# An antibody Fv against a DUF1492 domain-containing protein from Paenibacillus

The surface this antibody covers consists mainly of two helices and the short loop joining them, with a neighbouring hydrophobic patch. It belongs to a DUF1492 domain-containing protein from Paenibacillus, and the sequence used may represent one domain of it. All structures and binding effects here are model predictions, and experiments might show otherwise.

Target sequence: MYSQMEDIGQDTMFDVDNRLIICKLLEGLSSSVGREILLKLYIKDQKEAEVARELNISQQAVNRWKNKMLKELSQMLRSAN

Starting antibody: VH: EVQLVESGGGLVQPGGSLRLSCAASGYTFTDSPINWVRQAPGKGLEWVGWIVTFNGEATYAADFKRRFTFSLDTSKSTAYLQMNSLRAEDTAVYYCAKKDRPGGSYIGGLDVWGQGTLVTVSS VL: DIQLTQSPSSLSASVGDRVTITCSASQDIYKGLNWYQQKPGKAPKVLIYFANNLQSGVPSRFSGSGSGTDFTLTISSLQPEDFATYYCQQDNDFPYTFGQGTKVEIK

The two are predicted to dock like this:
């Protein structure tokens, strides 16, 4: 999970294809704001403080959402396998 | 011209079954989950659940898990709602709805709706 | 489940009035709150998303505010075409839920 998201940021043409795949995987998460936070952090490579400012929520809330959504995503991927 | 069209509504007796269709067009079907929302006559909106069109994973509101099933036919860009053991309280207009995602953002409401299809459960 | 409670359930107002509708959530939903308008015989239409963002094509007299548990939809100057029922909806956690609706009648 973690390494796949990091790899997506490294090759522009390959990154576009992986970004689309990752965006589709995010579709199943329970929270629209949670999906958006993961998109901004891991697809758009933004820092937590920048995400907090853009969404007008606290940085602590960004971190909490990040962790909650990564846990949910991990559970979804284990169920799909 | 993103569009959703429901069909399959009608009159059915209590205990009966009915399958609703939601035909999608104007976008890539696997890009966005299909939500099912119902509205009983004179009442408010109630989320029934959704199905992720990419992988077929469905989530239901608790009251519907036992009797309602979502499915897909991706070759027809169509989602289905199978309703079993119907009761009078299931009488409603049933909508399918989605969020349009042209910019890739997940923030937003259900901005594409079908016209709705009426299900009447009457003894 | 996250319960959304709207207030008032109905109201009557004159063209030009400022109208305020509230939505209270049973737990913190941050800004995960959308507002819809529904006219008789029609599907709902999104007005406001993520608490305070105006949907494209929606008149600027509509605005949203709030975060956490308390949210407000405001119509700054009511127009005849704003006769409708308004719903709040959360997409913060499953199951997604709607408020019970607020019917706005024009005098």
């Amino acid at each position: 999970m973690y390494s796949q998201m990091e790899d997506i940021g490294q090759d522009t043409m390959f990154d576009v294809d992986n970004r689309l795949i990752i965006c589709k995987l995010l579709e199943g998460l329970s929270s629209s704001v949670g999906r958006e936070i993961l998109l901004k952090l891991y697809i758009k490579d933004q820092k937590e403080a920048e995400v907090a400012r853009e969404l007008n929520i606290s940085q602590q809330a960004v971190n909490r959402w990040k962790n909650k959504m990564l846990k949910e995503l991990s559970q979804m991927l284990r169920s799909a396998n | 011209e993103v569009q959703l069209v429901e069909s399959g509504g009608g009159l059915v007796q209590p205990g009966g079954s009915l399958r609703l269709s939601c035909a999608a067009s104007g976008y890539t079907f696997t890009d966005s989950p299909i939500n099912w929302v119902r509205q009983a006559p004179g009442k408010g909106l109630e989320w029934v659940g959704w199905i992720v069109t990419f992988n077929g994973e469905a989530t239901y509101a608790a009251d519907f898990k036992r009797r309602f099933t979502f499915s897909l036919d991706t070759s027809k860009s169509t989602a289905y709602l199978q309703m079993n053991s119907l009761r009078a309280e299931d009488t409603a207009v049933y909508y399918c709805a989605k969020k349009d995602r042209p910019g890739g953002s997940y923030i937003g409401g259900l901005d594409v709706w079908g016209q709705g299809t009426l299900v009447t459960v009457s003894s | 489940d996250i319960q959304l409670t709207q207030s008032p359930s109905s109201l009557s107002a004159s063209v030009g009035d400022r109208v305020t509708i509230t939505c209270s959530a049973s737990q913190d939903i941050y800004k995960g709150l959308n507002w819809y308008q529904q006219k008789p015989g029609k599907a709902p239409k999104v007005l406001i998303y993520f608490a305070n963002n105006l949907q494209s094509g929606v008149p600027s007299r509509f605005s949203g505010s709030g975060s956490g548990t308390d949210f407000t939809l405001t119509i700054s100057s009511l127009q005849p075409e704003d006769f409708a029922t308004y719903y709040c909806q959360q997409d913060n956690d499953f199951p997604y839920t709607f408020g019970q609706g607020t019917k706005v009648e024009i005098k």

Numbering runs sequentially along each chain, without an antibody numbering scheme. Initially, the heavy chain covers target K24 and E27 and lays its CDR-H3 loop against target R35, E36 and L39. The light chain meets the target's L29 to S32 loop and the patch around V33, L55, I57 and W65. Each candidate applies one or more swaps to the template, the best design so far, and is compared with it.

## The helical face and its flanks

The first candidate combines heavy-chain S to R at position 32 and Y to F at position 106 with light-chain D to N at position 93, and scores level with the template. R32 forms a salt bridge with target E27, while N93 gives up a hydrogen bond to target S30. F106 keeps the ring's packing but loses the bond to the target C23 backbone, so gains and losses may cancel.

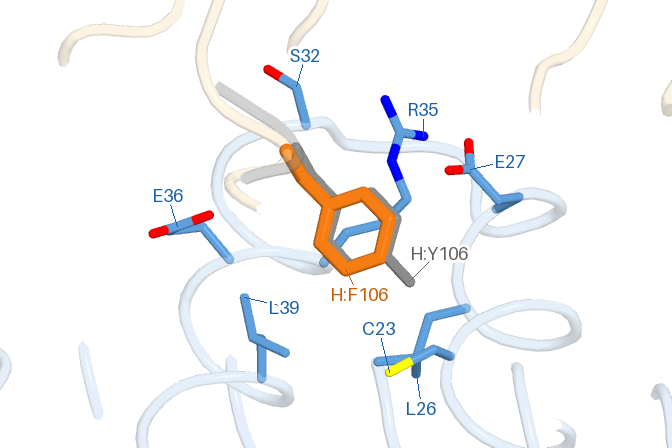
Heavy-chain Y to F at position 106 near target C23, E27, R35 and L39, with the old side chain gray, the new one orange and target residues blue. In every panel, a dashed line is a polar contact in that particular model; only those that persist from model to model count as bonds in the text.

Heavy-chain Y to P at position 106, with light-chain Y to I at position 30 and K to Y at position 31, scores far below the template. The model cannot place this antibody reliably. Proline removes a broadly packed ring and constrains the backbone, a plausible cause, but the three effects cannot be separated.

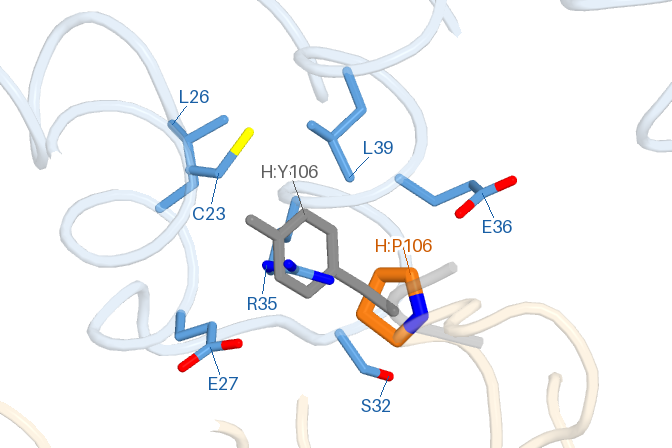
Heavy-chain Y to P at position 106, with target L26, E27, R35, E36 and L39.

A lone heavy-chain swap, F to E at position 54, scores about the same as the template. The ring rested against target K24, whereas the glutamate only grazes target E27 and forms no salt bridge. That ring contact appears dispensable.

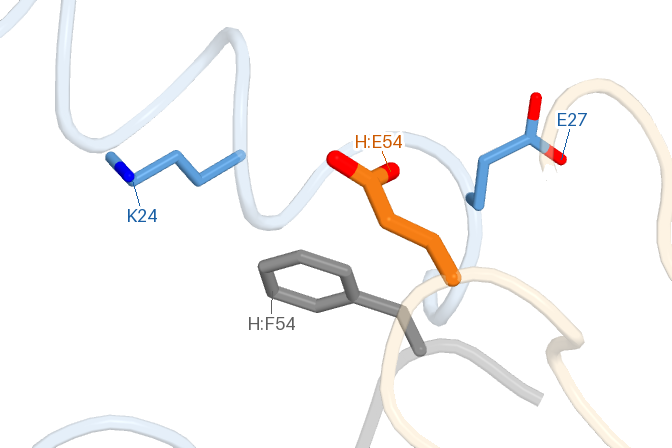
Heavy-chain F to E at position 54, with target K24 and E27.

The next candidate carries heavy-chain W to Y at position 50 and light-chain F to I at both positions 50 and 94. It scores far below the template. Light-chain I50 leaves target V33 and L55 for S32 and E36, and I94 loses target L29. The antibody shifts, breaking heavy-chain hydrogen bonds to target E36. The larger rings may together help seat it.

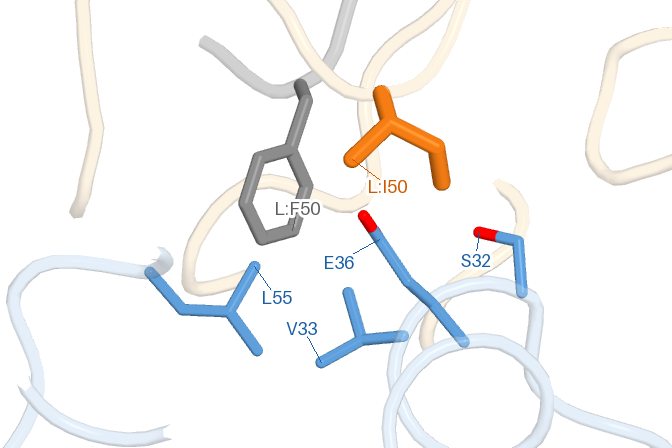
Light-chain F to I at position 50, with target S32, V33, E36 and L55.

With heavy-chain E to P at position 57, light-chain N to Y at position 92 and D to Y at position 93, the score falls below the template's. Position 57 stays marginal. Y92 adds packing against target V33, but Y93 loses the bond to target S30 and heavy-chain I107 loses V33, so the new contact may come at its neighbours' expense.

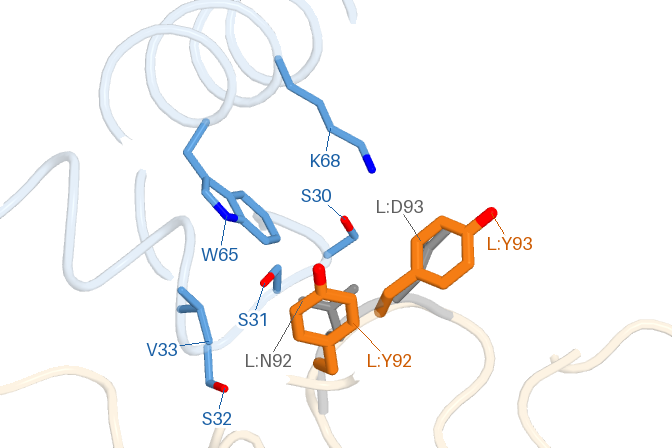
Light-chain N to Y at position 92 and D to Y at position 93, with target S30, V33, W65 and K68.

Heavy-chain Y to F at position 106 returns alongside light-chain K to R at position 31 and F to E at position 94, and scores below the template. F106 packs as before, and R31 preserves the bond to the target L55 backbone. E94 loses target L29, which makes replacing a hydrophobic ring with a charge the likeliest cost.

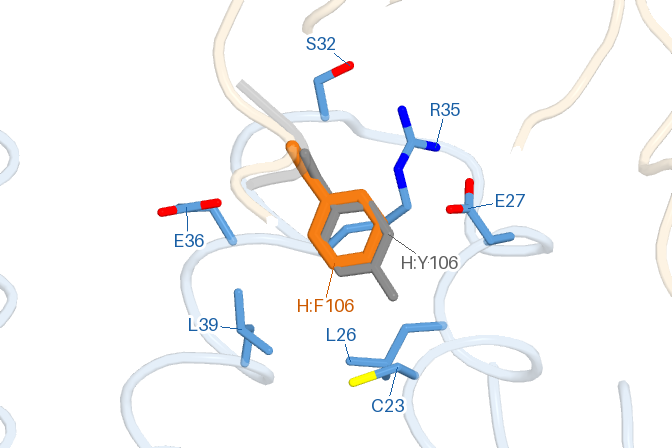
Heavy-chain Y to F at position 106, with target C23, L26, E27, R35 and L39.

## The rim and the serine-rich loop

Heavy-chain D to A at position 31 and S to T at position 32, with light-chain N to W at position 92, score far below the template. No dependable binding arrangement emerges. Alanine cannot keep the salt bridge to target K24, and tryptophan might crowd target W65, but both explanations are conjecture.

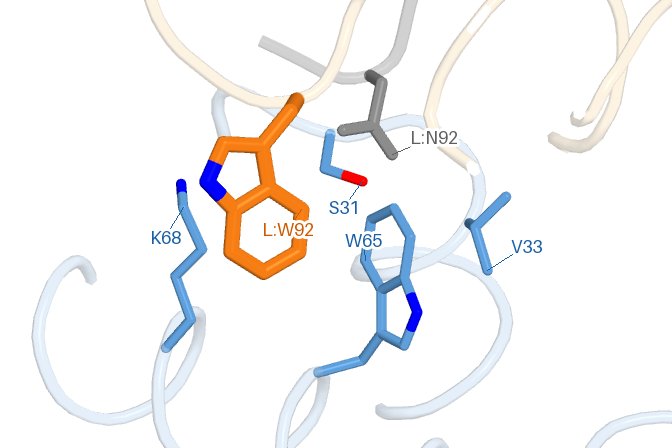
Light-chain N to W at position 92, with target S31, V33, W65 and K68.

Another candidate joins heavy-chain D to E at position 31 and F to M at position 54 with light-chain F to N at position 94. Its score lies far below the template's. M54 still touches target K24, but E31 loses that salt bridge despite keeping its charge, suggesting that side-chain length matters. N94 also loses target L29, and either loss could contribute.

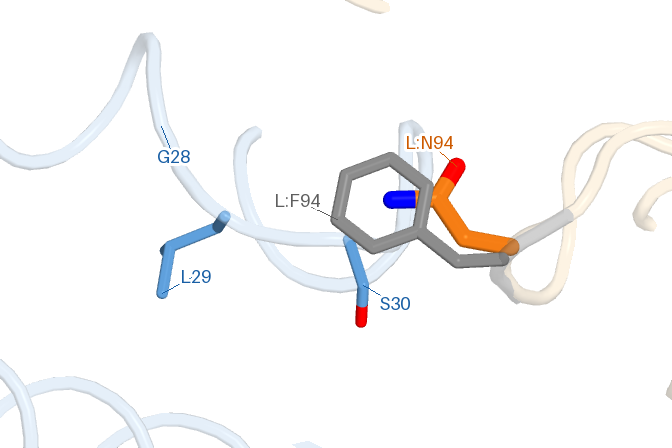
Light-chain F to N at position 94, with target G28, L29 and S30.

Heavy-chain Y to M at position 106, with light-chain F to Q at position 50 and Y to S at position 96, leaves the score essentially unchanged. Flexible, hydrophobic M106 covers much of the tyrosine's site. Q50 trades hydrophobic packing for a hydrogen bond to target S32, and S96 loses target S30. A new salt bridge from heavy-chain K99 to target E27 may compensate.

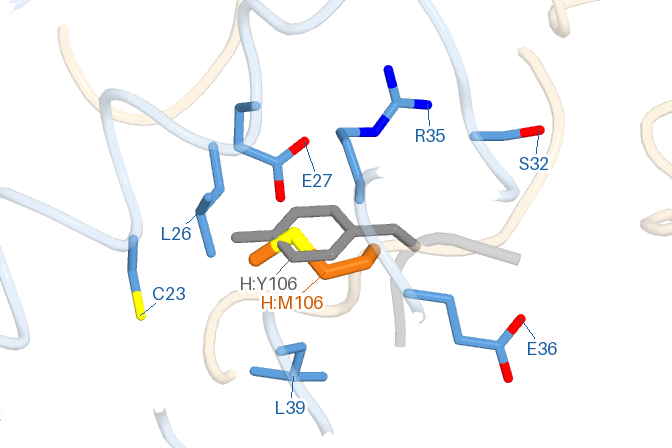
Heavy-chain Y to M at position 106, with target C23, L26, E27, R35 and L39.

On its own, light-chain Y to D at position 96 scores below the template. The tyrosine lay against target S30 and bonded to its backbone, while aspartate makes no lasting contact. Since the serine-bearing candidate lost these contacts too and held level, the acidic charge may add a penalty, or serine's companion swaps may have masked one.

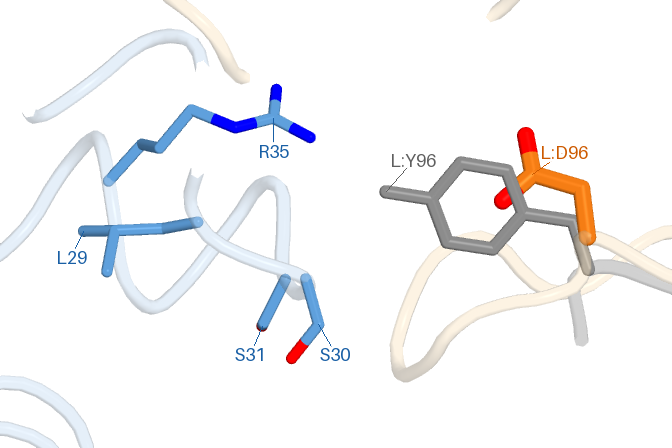
Light-chain Y to D at position 96, with target L29, S30, S31 and R35.

## The tryptophan patch and the CDR-H3 site

Light-chain Y to I at position 30, this time alone, scores above the template. The tyrosine touched target A61 and W65 and hydrogen-bonded to R64. Isoleucine keeps W65 and picks up I57, suggesting that a compact, branched side chain suits this hydrophobic patch better. Light-chain N92 also gains a bond to target S31. I30 enters the template.

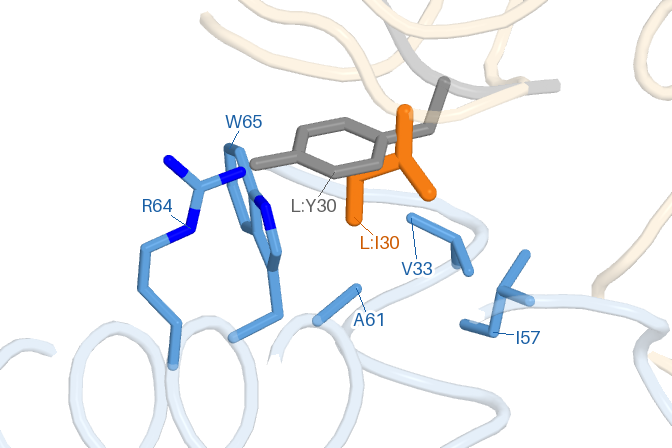
Light-chain Y to I at position 30, with target I57, A61, R64 and W65.

Heavy-chain P to L at position 102 and G to A at position 109, with light-chain N to F at position 92, score below this new template. Neither heavy-chain position engages the target, before or after. F92 adds target V33, while heavy-chain V52 loses target E27 and light-chain F94 loses target L29. These contacts single out no cause.

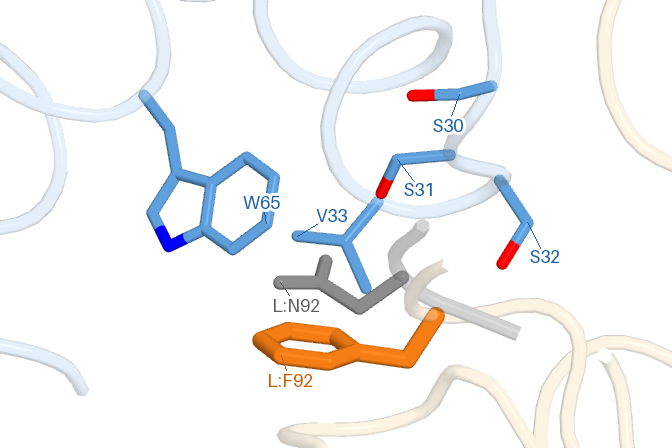
Light-chain N to F at position 92, with target S31, V33 and W65.

Light-chain N to F at position 92, now with heavy-chain G to F at position 103 and I to T at position 107, scores above the template. F103 reaches target L20 and C23, where glycine made no contact. T107 exchanges packing for a hydrogen bond to target E36, and F92 again spans target V33 and W65. The antibody shifts, and heavy-chain R101 loses its salt bridge to target E27. Added hydrophobic contact may outweigh that loss, though no swap is isolated. All three are carried forward.

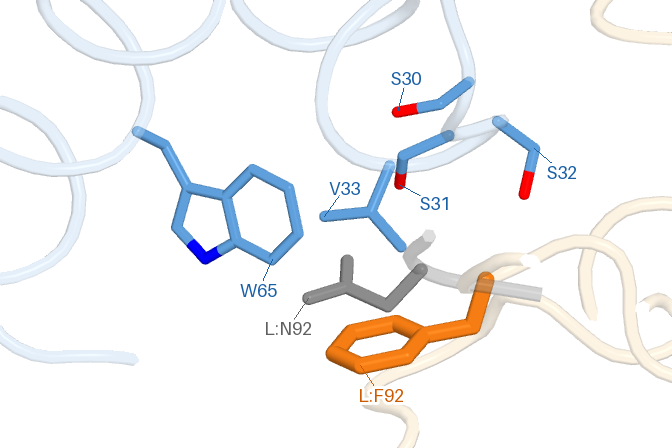
Light-chain N to F at position 92, with target S30, S31, S32, V33 and W65.

## The loop backbone and the face around E27

The single light-chain swap Y to E at position 96 scores below the template. Like aspartate, glutamate loses both the packing on target S30 and the backbone bond. An acid of either length seems a poor substitute here.

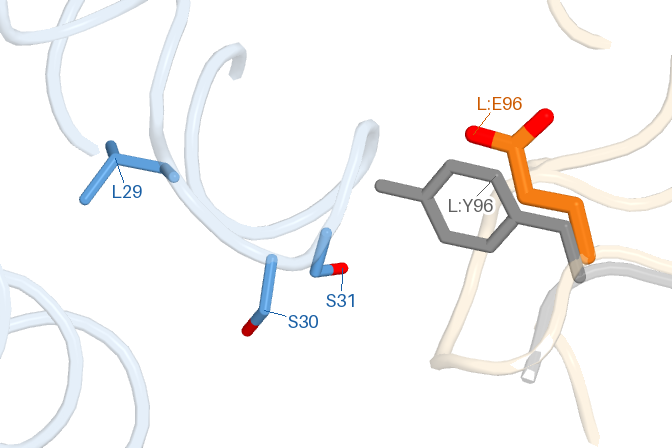
Light-chain Y to E at position 96, with target L29, S30 and S31.

Three light-chain swaps, D to T at position 91, D to N at position 93 and F to Y at position 94, score on a par with the template. T91 retains the hydrogen bonds to target S32, N93 remains peripheral, and Y94 still rests on target S30. Preserving these contacts probably accounts for the tolerance.

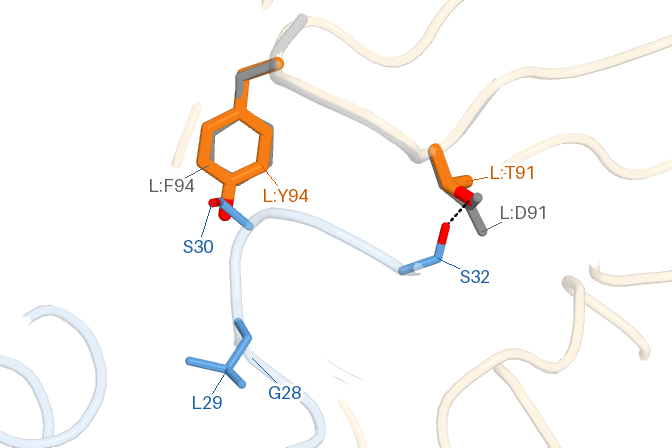
Light-chain D to T at position 91 and F to Y at position 94, with target L29, S30 and S32.

In the heavy chain, F to L at position 54, K to P at position 99 and R to T at position 101 together score level with the template. L54 leaves target K24 and L25 for M76, keeping A80. P99 removes a positive charge near target R35, and both it and T101 touch target E27. Lost packing by heavy-chain F103 and light-chain I30 may offset these gains.

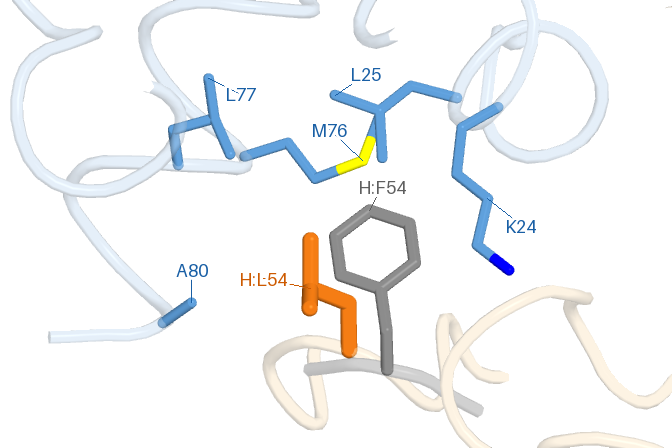
Heavy-chain F to L at position 54, with target K24, L25, M76 and A80.

Heavy-chain P to L at position 102, Y to G at position 106 and G to A at position 109 score above the template. Y106 already lacks steady contact in this template, so glycine sacrifices no packing on the target, and position 109 remains out of contact. Where P102 touched target E27, L102 forms a backbone hydrogen bond to it and packs against target R35, E36 and L39. F103 moves onto target L26, E27, R35, L38 and L39.

The pair thus occupies much of the tyrosine's original site, perhaps helped by glycine's flexibility. L102 and A109 earlier appeared in a lower-scoring candidate, so their value probably depends on the surrounding loop. All three swaps are kept.

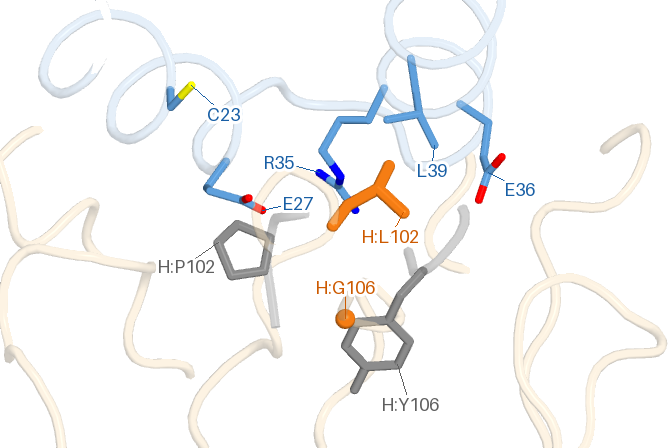
Heavy-chain P to L at position 102 and Y to G at position 106, with target E27, R35, E36 and L39.

## The interface as a whole

This last candidate is the best overall, scoring far above the starting antibody with a confidently predicted interface. It carries heavy-chain L102, F103, G106, T107 and A109 and light-chain I30 and F92.

Final antibody: VH: EVQLVESGGGLVQPGGSLRLSCAASGYTFTDSPINWVRQAPGKGLEWVGWIVTFNGEATYAADFKRRFTFSLDTSKSTAYLQMNSLRAEDTAVYYCAKKDRLFGSGTGALDVWGQGTLVTVSS VL: DIQLTQSPSSLSASVGDRVTITCSASQDIIKGLNWYQQKPGKAPKVLIYFANNLQSGVPSRFSGSGSGTDFTLTISSLQPEDFATYYCQQDFDFPYTFGQGTKVEIK

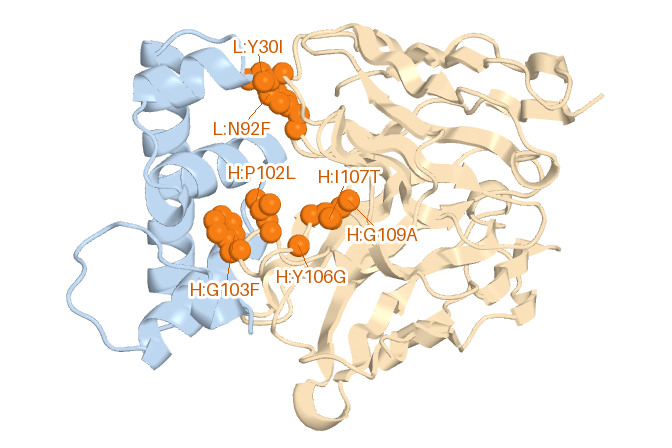
The final complex, with the target pale blue, the antibody pale orange and side chains that differ from the start as orange spheres.

The predictions favor hydrophobic side chains on the face formed by target L26, E27, R35, L38 and L39, supplied here by heavy-chain L102 and F103 together with backbone bonds to E27. At the rim, they favor keeping heavy-chain D31 opposite target K24, although it was never changed alone. Heavy-chain position 54 is permissive.

On the patch of target V33, I57 and W65, they favor a branched aliphatic residue at light-chain position 30, the only gain traced to a single swap, and accommodate phenylalanine at position 92. Along target S30 to S32, they favor light-chain hydrogen bonding from aspartate or threonine at position 91, an aromatic ring at 94 and tyrosine at 96. The clearest thing to avoid is an acid at light-chain position 96. Non-aromatic residues at light-chain position 94 and proline at heavy-chain position 106 are also suspect, though seen only alongside other swaps.